# Side-chain swaps in a nanobody against a PepSY domain-containing protein

The target is a PepSY domain-containing protein from Bacillales.

Target sequence: MAFTPPEIGHAAVDQQLTAQKTISKEEAKEIAQKQVKGRVLYVDLDRDDGVLKYEVIILTDKDQVYEVEINANTGQVIKVEQEND

Starting nanobody, numbered sequentially along the chain: AVQLQASGGGFVQPGGSLRLSCAASGFTFSSYSMGWFRQAPGKEREFVSAIKKSGDNTYYADSVKGRFTISRDNSKNTVYLQMNSLRAEDTATYYCAATSFGAIGRHPVLFFKYWGQGTQVTVSS

The two are predicted to dock like this:
Amino acid sequence: MAFTPPEIGHAAVDQQLTAQKTISKEEAKEIAQKQVKGRVLYVDLDRDDGVLKYEVIILTDKDQVYEVEINANTGQVIKVEQEND
Amino acid sequence: AVQLQASGGGFVQPGGSLRLSCAASGFTFSSYSMGWFRQAPGKEREFVSAIKKSGDNTYYADSVKGRFTISRDNSKNTVYLQMNSLRAEDTATYYCAATSFGAIGRHPVLFFKYWGQGTQVTVSS
């Protein structure tokens, strides 16, 4: 059954009604593991500079440690960083 | 080159206070999380405190909670550790360290890349 929400025609109503959902911790781990193959060591959820994000730490088979930052509202990857340059 | 220069250590009686400073250069300070660690003779280096790059999130070892306060001043590229109510057990070389990672919670030693030379704190009557 398709659900069609009512049209909202004014900017003031749009400002009032937008609620953002966060992706789950498990979704964040899956997204991060598509970026870096390895075992997830842990996940933080934190707001930094106005952005709510997951910070996922991954250990690779070559013993390299990466951090993948993911926008918790959209699931977009913000940054992928290796511990050693 | 990256440099972390810790200072402010010294000799102090139990119950006293010291303020440590760590001046940083060679990287964009506001993009790094900073931490303090300490090592007493014959012991492993242990976590003391850390502060995220934004300055809004701070972490403390249980042994120092309520007595120590970490802060940073991004305009001076400096992280501080205010140490109050000092005890003999706080005697150690204190090291500052830096990481570009945001996730500094439960495993702080593992992820800190840059390390200073340390400053000695001695608490004795």
């Amino acid at each position: 059954m398709a659900f069609t929400p009512p049209e909202i025609g004014h900017a003031a109503v749009d400002q009032q009604l937008t609620a953002q959902k966060t992706i789950s911790k498990e979704e964040a781990k899956e997204i991060a593991q598509k970026q870096v193959k390895g075992r997830v060591l842990y996940v933080d959820l934190d707001r930094d500079d106005g952005v709510l994000k997951y910070e996922v730490i991954i250990l690779t088979d070559k013993d390299q440690v990466y951090e993948v930052e993911i926008n918790a509202n959209t699931g977009q990857v913000i940054k992928v960083e290796q511990e050693n340059d | 080159a990256v440099q972390l220069q810790a200072s402010g250590g010294g000799f102090v009686q139990p119950g006293g206070s010291l303020r440590l400073s760590c001046a940083a250069s060679g990287f964009t300070f506001s993009s790094y999380s900073m931490g303090w660690f300490r090592q007493a003779p014959g012991k492993e280096r242990e976590f003391v405190s850390a502060i995220k790059k934004s300055g809004d999130n701070t972490y403390y070892a249980d042994s120092v909670k309520g007595r120590f306060t970490i802060s940073r001043d991004n305009s001076k590229n400096t992280v501080y550790l205010q140490m109050n109510s000092l005890r003999a057990e706080d005697t150690a070389t204190y090291y500052c360290a830096a990481t570009s990672f945001g996730a500094i919670g439960r495993h702080p030693v593992l992820f800190f890349k840059y390390w200073g030379q340390g400053t000695q704190v001695t608490v004795s009557s």

All structures and binding effects here are computed, and none has been measured.

## Step 1: K52R+Y59R+F101K+I104Y

These swaps are predicted to destabilize the complex relative to the template, meaning the best design so far, here the starting nanobody. In that design, K52 in CDR2 forms salt bridges with target D46 and E55, while F101 in CDR3 lies across target I57, V65 to E67 and E81 to E83. Binder Y59 and I104 only graze the surface.

The variant has no reliable pose. Trading a broadly packed ring for a charged lysine may be costly, but the four effects cannot be separated. The template stays.

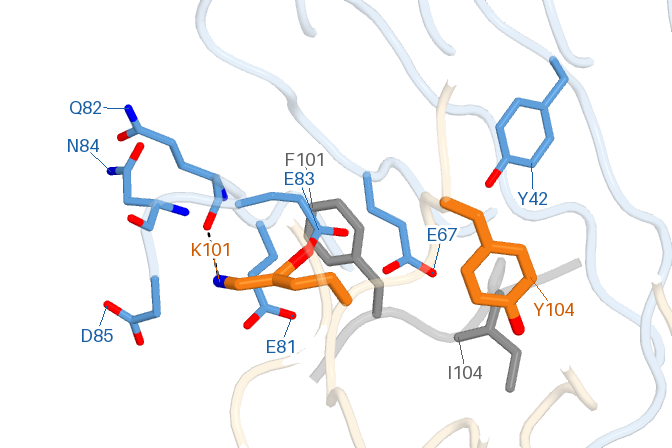
F101K+I104Y near target Y42, E67 and E81 to D85, with old side chains gray, new ones orange and target residues blue. Dashes in these pictures mark polar contacts in a single prediction; the discussion ignores those that don't recur across predictions.

## Step 2: S100V+G102S+A103N

Predicted binding improves under these CDR3 swaps. V100 rests against target E81, where serine made a hydrogen bond. S102 keeps the backbone bond to target E67, and its new side chain meets E55 and hydrogen-bonds to E69. N103 gives up target Y42 but holds I57 and E67, adding contact with D44 and E55 and a bond to the E55 backbone. Binder R106 also gains a salt bridge to target D44.

Small hydrogen-bond donors plausibly suit these acidic strands. All three swaps enter the template.

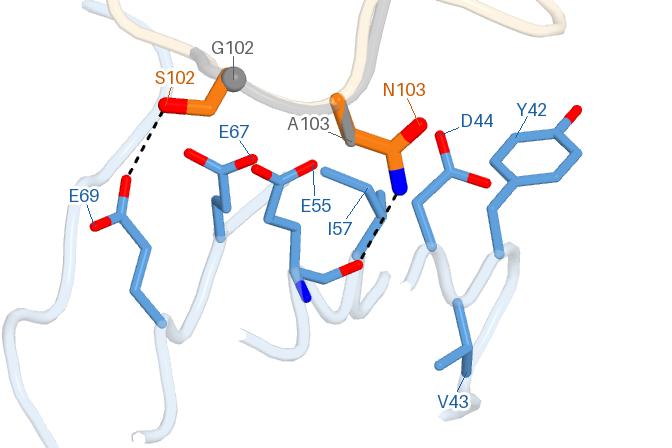
G102S+A103N among target Y42, D44, E55, I57, E67 and E69.

## Step 3: K52H+S54F+N57D+R106Y

This variant's modelled grip loosens sharply. In the template, K52 and R106 pair with target carboxylates, S54 hydrogen-bonds to target D48, and N57 bonds to the backbone of target R47. No dependable pose emerges, but removing two positive charges and adding a negative one probably works against so acidic a surface.

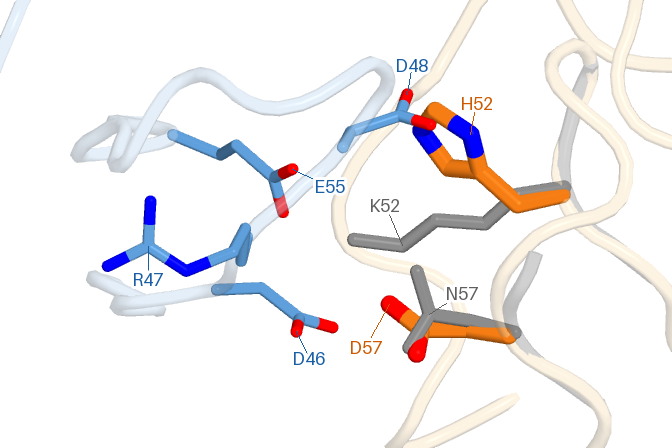
K52H+N57D laid onto the template's pose, beside target D46, R47, D48 and E55.

## Step 4: V100L+F101I+Y114W

The binder with these swaps is predicted to fall far short of the template, and its placement is uncertain. Beforehand, V100 touches target E81, F101 spans several strands, and Y114 has no lasting contact. Branched isoleucine may be unable to cover the area that the flat ring does, although the other swaps could contribute.

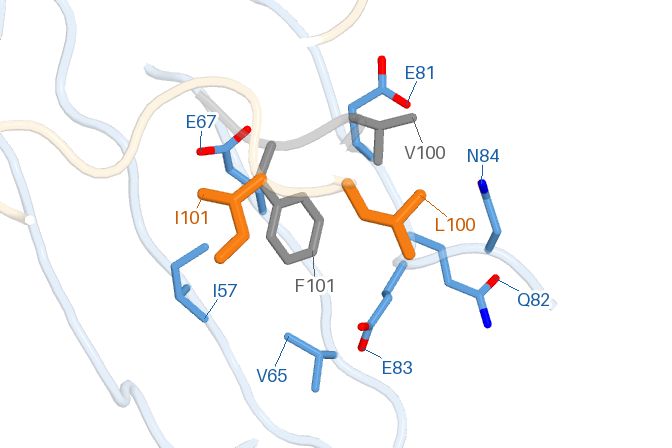
V100L+F101I overlaid on the template's pose, near target I57, V65, E67 and E81 to N84.

## Step 5: D56G+H107P+K113D

This mutant should bind far less avidly than the template, and the prediction offers no trustworthy pose. Binder D56 sits close to the like charges of target D48 and D49, yet also bonds to the D49 backbone. In CDR3, H107 leans on target Y42 and K113 engages target N84. Any relief from removing D56 is apparently outweighed, perhaps by proline's constraint on the loop or the charge reversal at 113.

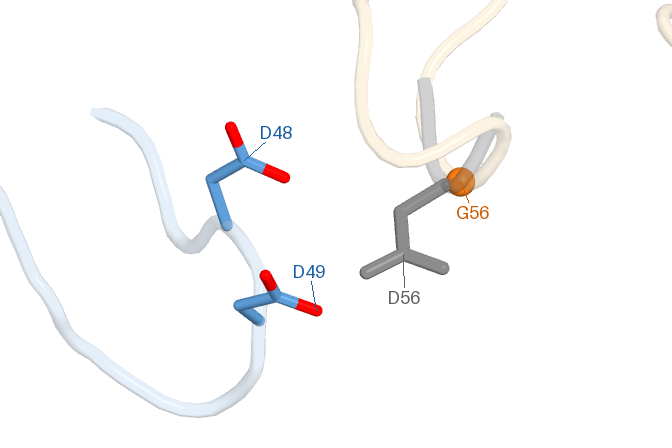
D56G superimposed on the template's pose, next to target D48 and D49.

## Step 6: S102N

This single CDR3 swap is predicted to destabilize the complex. S102 fits against target E55 while bonding to E67 and E69. Asparagine can also donate hydrogen bonds, but it yields no convincing pose. Since nothing else changes, the loss belongs to this position, which probably lacks room for the larger amide. Serine stays.

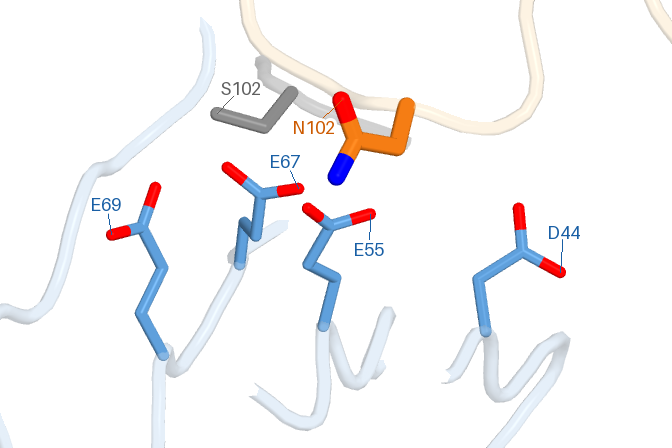
S102N placed on the template's pose, with target D44, E55, E67 and E69.

## Step 7: D56E+G105F+Y114W

Computed binding is severely impaired. E56 retains the negative charge that the template holds near target D48 and D49. F105 puts a bulky ring where glycine only skims target D44, and W114 replaces a residue with no stable target partner. Crowding or lost flexibility at 105 is conceivable, but without a credible pose the contacts do not settle the cause.

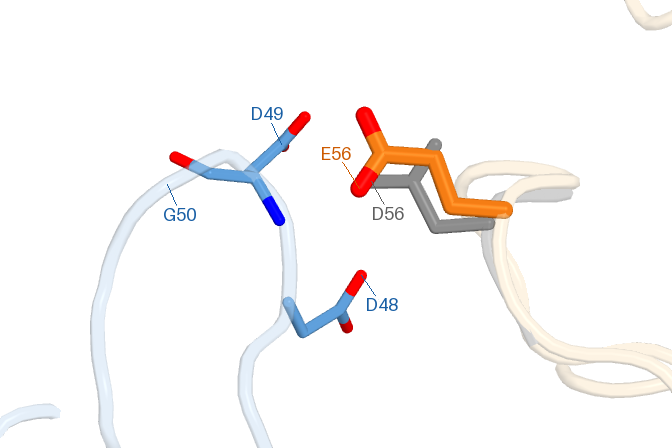
D56E laid onto the template's pose, near target D48, D49 and G50.

## Step 8: F111L

The predicted grip of the F111L variant tightens. In CDR3, F111 touches target Y42, I57 and V65, and the smaller leucine keeps only the first two. Elsewhere, binder N57 gains a hydrogen bond to target D46, the G105 backbone bonds to target D44, and P108 takes over from H107 against target Y42.

Leucine may preserve the useful hydrophobic contact while letting the loops settle more favorably. F111L joins the template.

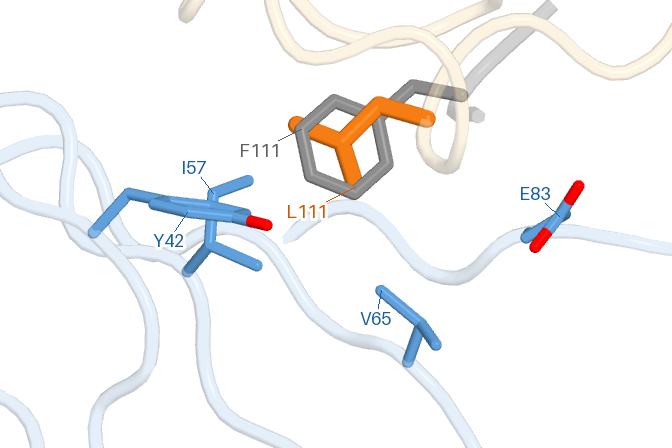
F111L with target Y42, I57, V65 and E83.

## Step 9: K53R+N103S+R106H

This binder is expected to underperform the template. Its R53, in CDR2, shifts a salt bridge from target E81 to E69 and lies near the target's own K53 as well as K79. S103 bonds to target Y42 and D44 but loses asparagine's hold on E55. H106 stays against target Y42 and adds a bond to D44.

New hydrogen bonds do not guarantee a gain: added repulsion or the lost E55 contacts may cost more.

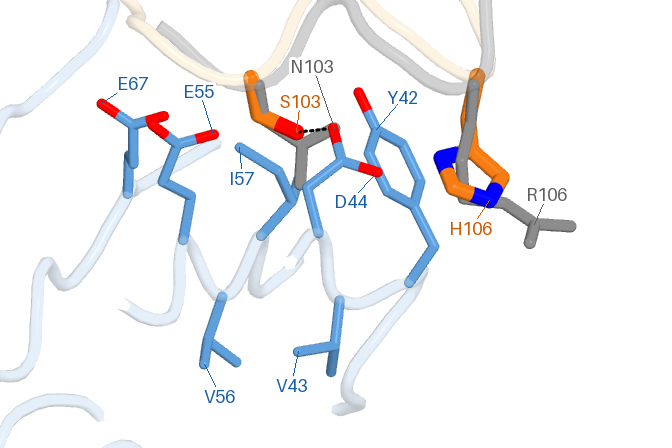
N103S+R106H beside target Y42, D44, E55, I57 and E67.

## Step 10: S54F+N57G+V100L+N103S

The mutant is predicted to bind much less avidly than the template and cannot be placed with confidence. The CDR2 swaps remove side chains that bond to target D46, R47 and D48. In CDR3, L100 enlarges the residue beside target E81, and S103 shortens the one reaching the target's E55 backbone. Disturbing polar contacts in both loops likely contributes.

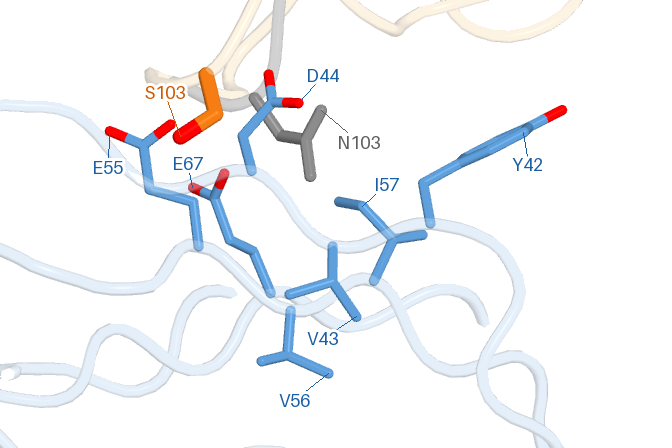
N103S overlaid on the template's pose, among target Y42, D44, E55, I57 and E67.

## Step 11: S54F+N103I+G105H+L111M

These swaps strongly destabilize the modelled complex, leaving its geometry unresolved. F54 and I103 cannot make the side-chain hydrogen bonds that their predecessors offer target D48 and E55. H105 adds bulk where glycine bonds to target D44, and M111 alters the contact with target Y42 and I57. Hydrophobic groups facing carboxylates are a plausible liability.

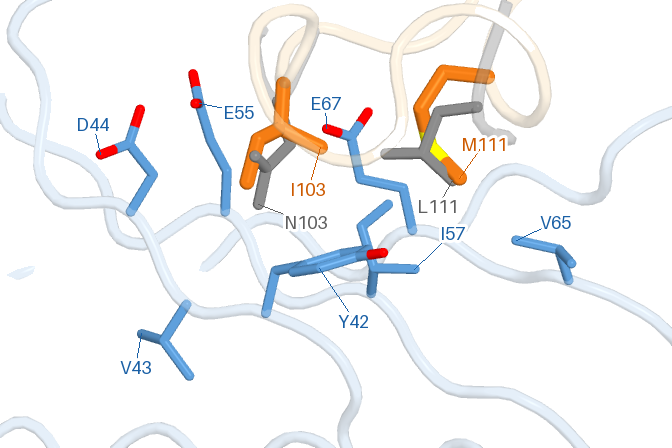
N103I+L111M near target Y42, D44, E55, I57, V65 and E67.

## Step 12: K52L+D56E+N57E+L111K

Predicted binding is greatly impaired, with no well-defined pose. L52 cannot reproduce lysine's salt bridges to target D46, D48 and E55. E56 and E57 present acids to the acidic stretch around target D46 to D49, while K111 brings charge to a position resting on target Y42 and I57. Both surfaces appear to receive the opposite of the chemistry they favor.

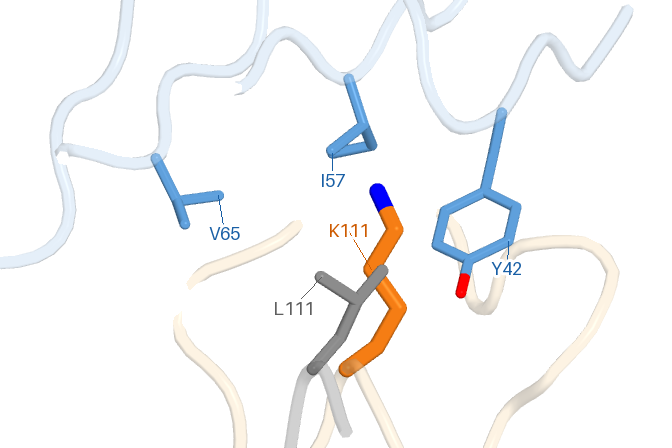
L111K superimposed on the template's pose, facing target Y42, I57 and V65.

## Step 13: Y59F+F101Y+G105I

The variant's computed grip loosens markedly. F59 lacks the hydroxyl that bonds to target D46, Y101 adds one to the ring lying on target I57 and V65, and I105 replaces the glycine bonded to target D44. Even conservative aromatic swaps may upset a close fit, but the pose is too uncertain to tell which change matters.

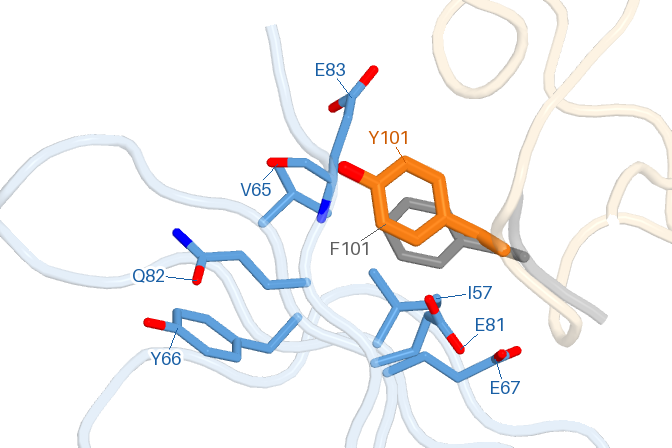
F101Y placed on the template's pose, against target I57, V65 to E67 and E81 to E83.

## Step 14: Y59R+F101L+S102G+N103S

This binder is predicted to trail the template by a wide margin. L101 reaches only target E67 and E83, losing I57, V65 and E81. G102 gives up target E55 and E69, and S103 bonds to target Y42 and D44 instead of the E55 backbone. Binder G105 and P108 also lose their contacts.

R59 trades a hydrogen bond to target D46 for a salt bridge to D44, and new contacts form at target E83 and N84. These seemingly cannot make up for the changes at the center of CDR3.

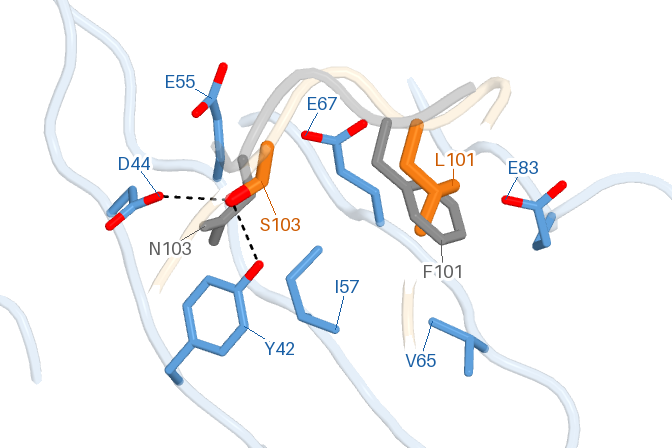
F101L+N103S with target Y42, D44, E55, I57, V65, E67 and E83.

## Step 15: S54N+D56G+L111K

The mutant is expected to bind far less avidly than the template. N54 lengthens the residue bonded to target D48, G56 removes the acid near target D48 and D49, and K111 replaces the leucine on target Y42 and I57. No secure pose results. As in step 12, charge on that hydrophobic patch is a reasonable suspect, though never tested alone.

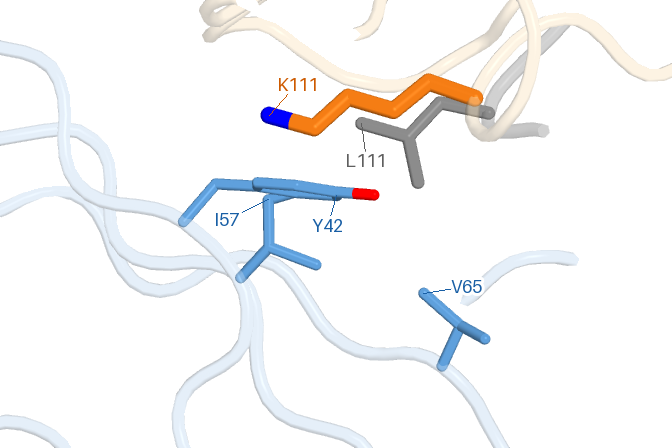
L111K laid onto the template's pose, beside target Y42, I57 and V65.

## Step 16: S31D+G55N+G105P+H107N

These swaps are predicted to stabilize the complex. Where binder G55 has no lasting contact, N55 hydrogen-bonds to target D46 and the R47 backbone. Neighboring binder D56 loses its bond to target D49, but also escapes the like charges of D48 and D49. P105 exchanges a backbone bond to target D44 for packing against Y42, a surface suited to proline's ring.

N107 only brushes target Y42, and position 31 in CDR1 has no steady contact before or after. The contacts point toward N55 and P105, though neither is isolated. All four swaps are kept.

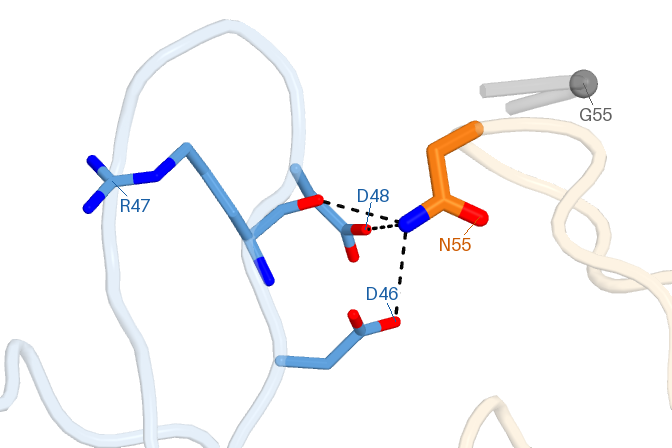
G55N next to target D46, R47 and D48.

## The resulting design

The best design carries S31D+G55N+S100V+G102S+A103N+G105P+H107N+F111L. It is predicted to bind far better than the start, with moderate confidence in its interface.

Final sequence: AVQLQASGGGFVQPGGSLRLSCAASGFTFSDYSMGWFRQAPGKEREFVSAIKKSNDNTYYADSVKGRFTISRDNSKNTVYLQMNSLRAEDTATYYCAATVFSNIPRNPVLLFKYWGQGTQVTVSS

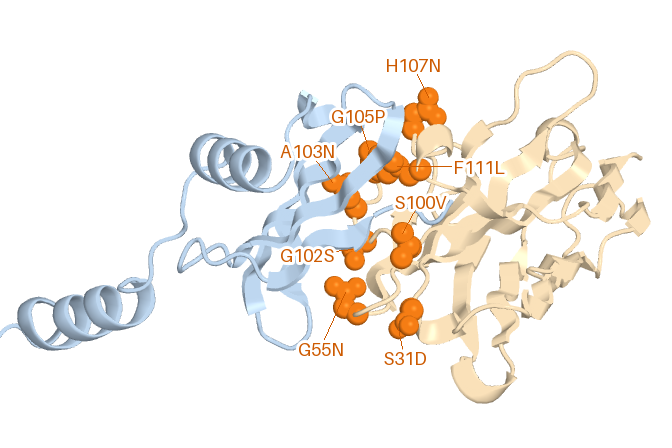
The final complex, with the target pale blue, the binder pale orange and side chains that differ from the start as orange spheres.

## What this target wants from a binder

In CDR3, the predictions favor a broad phenylalanine at 101 over target I57, V65 and the adjoining strand, followed by compact polar residues. S102 reaches target E69, N103 reaches the target's E55 backbone, and both make backbone bonds to target E67. Modest nonpolar side chains, P105 and L111, cover target Y42. Only two preferences rest on single swaps: serine over asparagine at 102, and leucine over phenylalanine at 111.

In CDR2, they favor a positive K52 facing target D46 and E55, with neutral hydrogen-bonding residues S54, N55 and N57 along target D46 to D48.

On the less direct evidence of combined swaps, the predictions argue against replacing K52, F101 or N103, putting an acid at 57 or a lysine at 111, and adding bulky side chains at 54 or 105.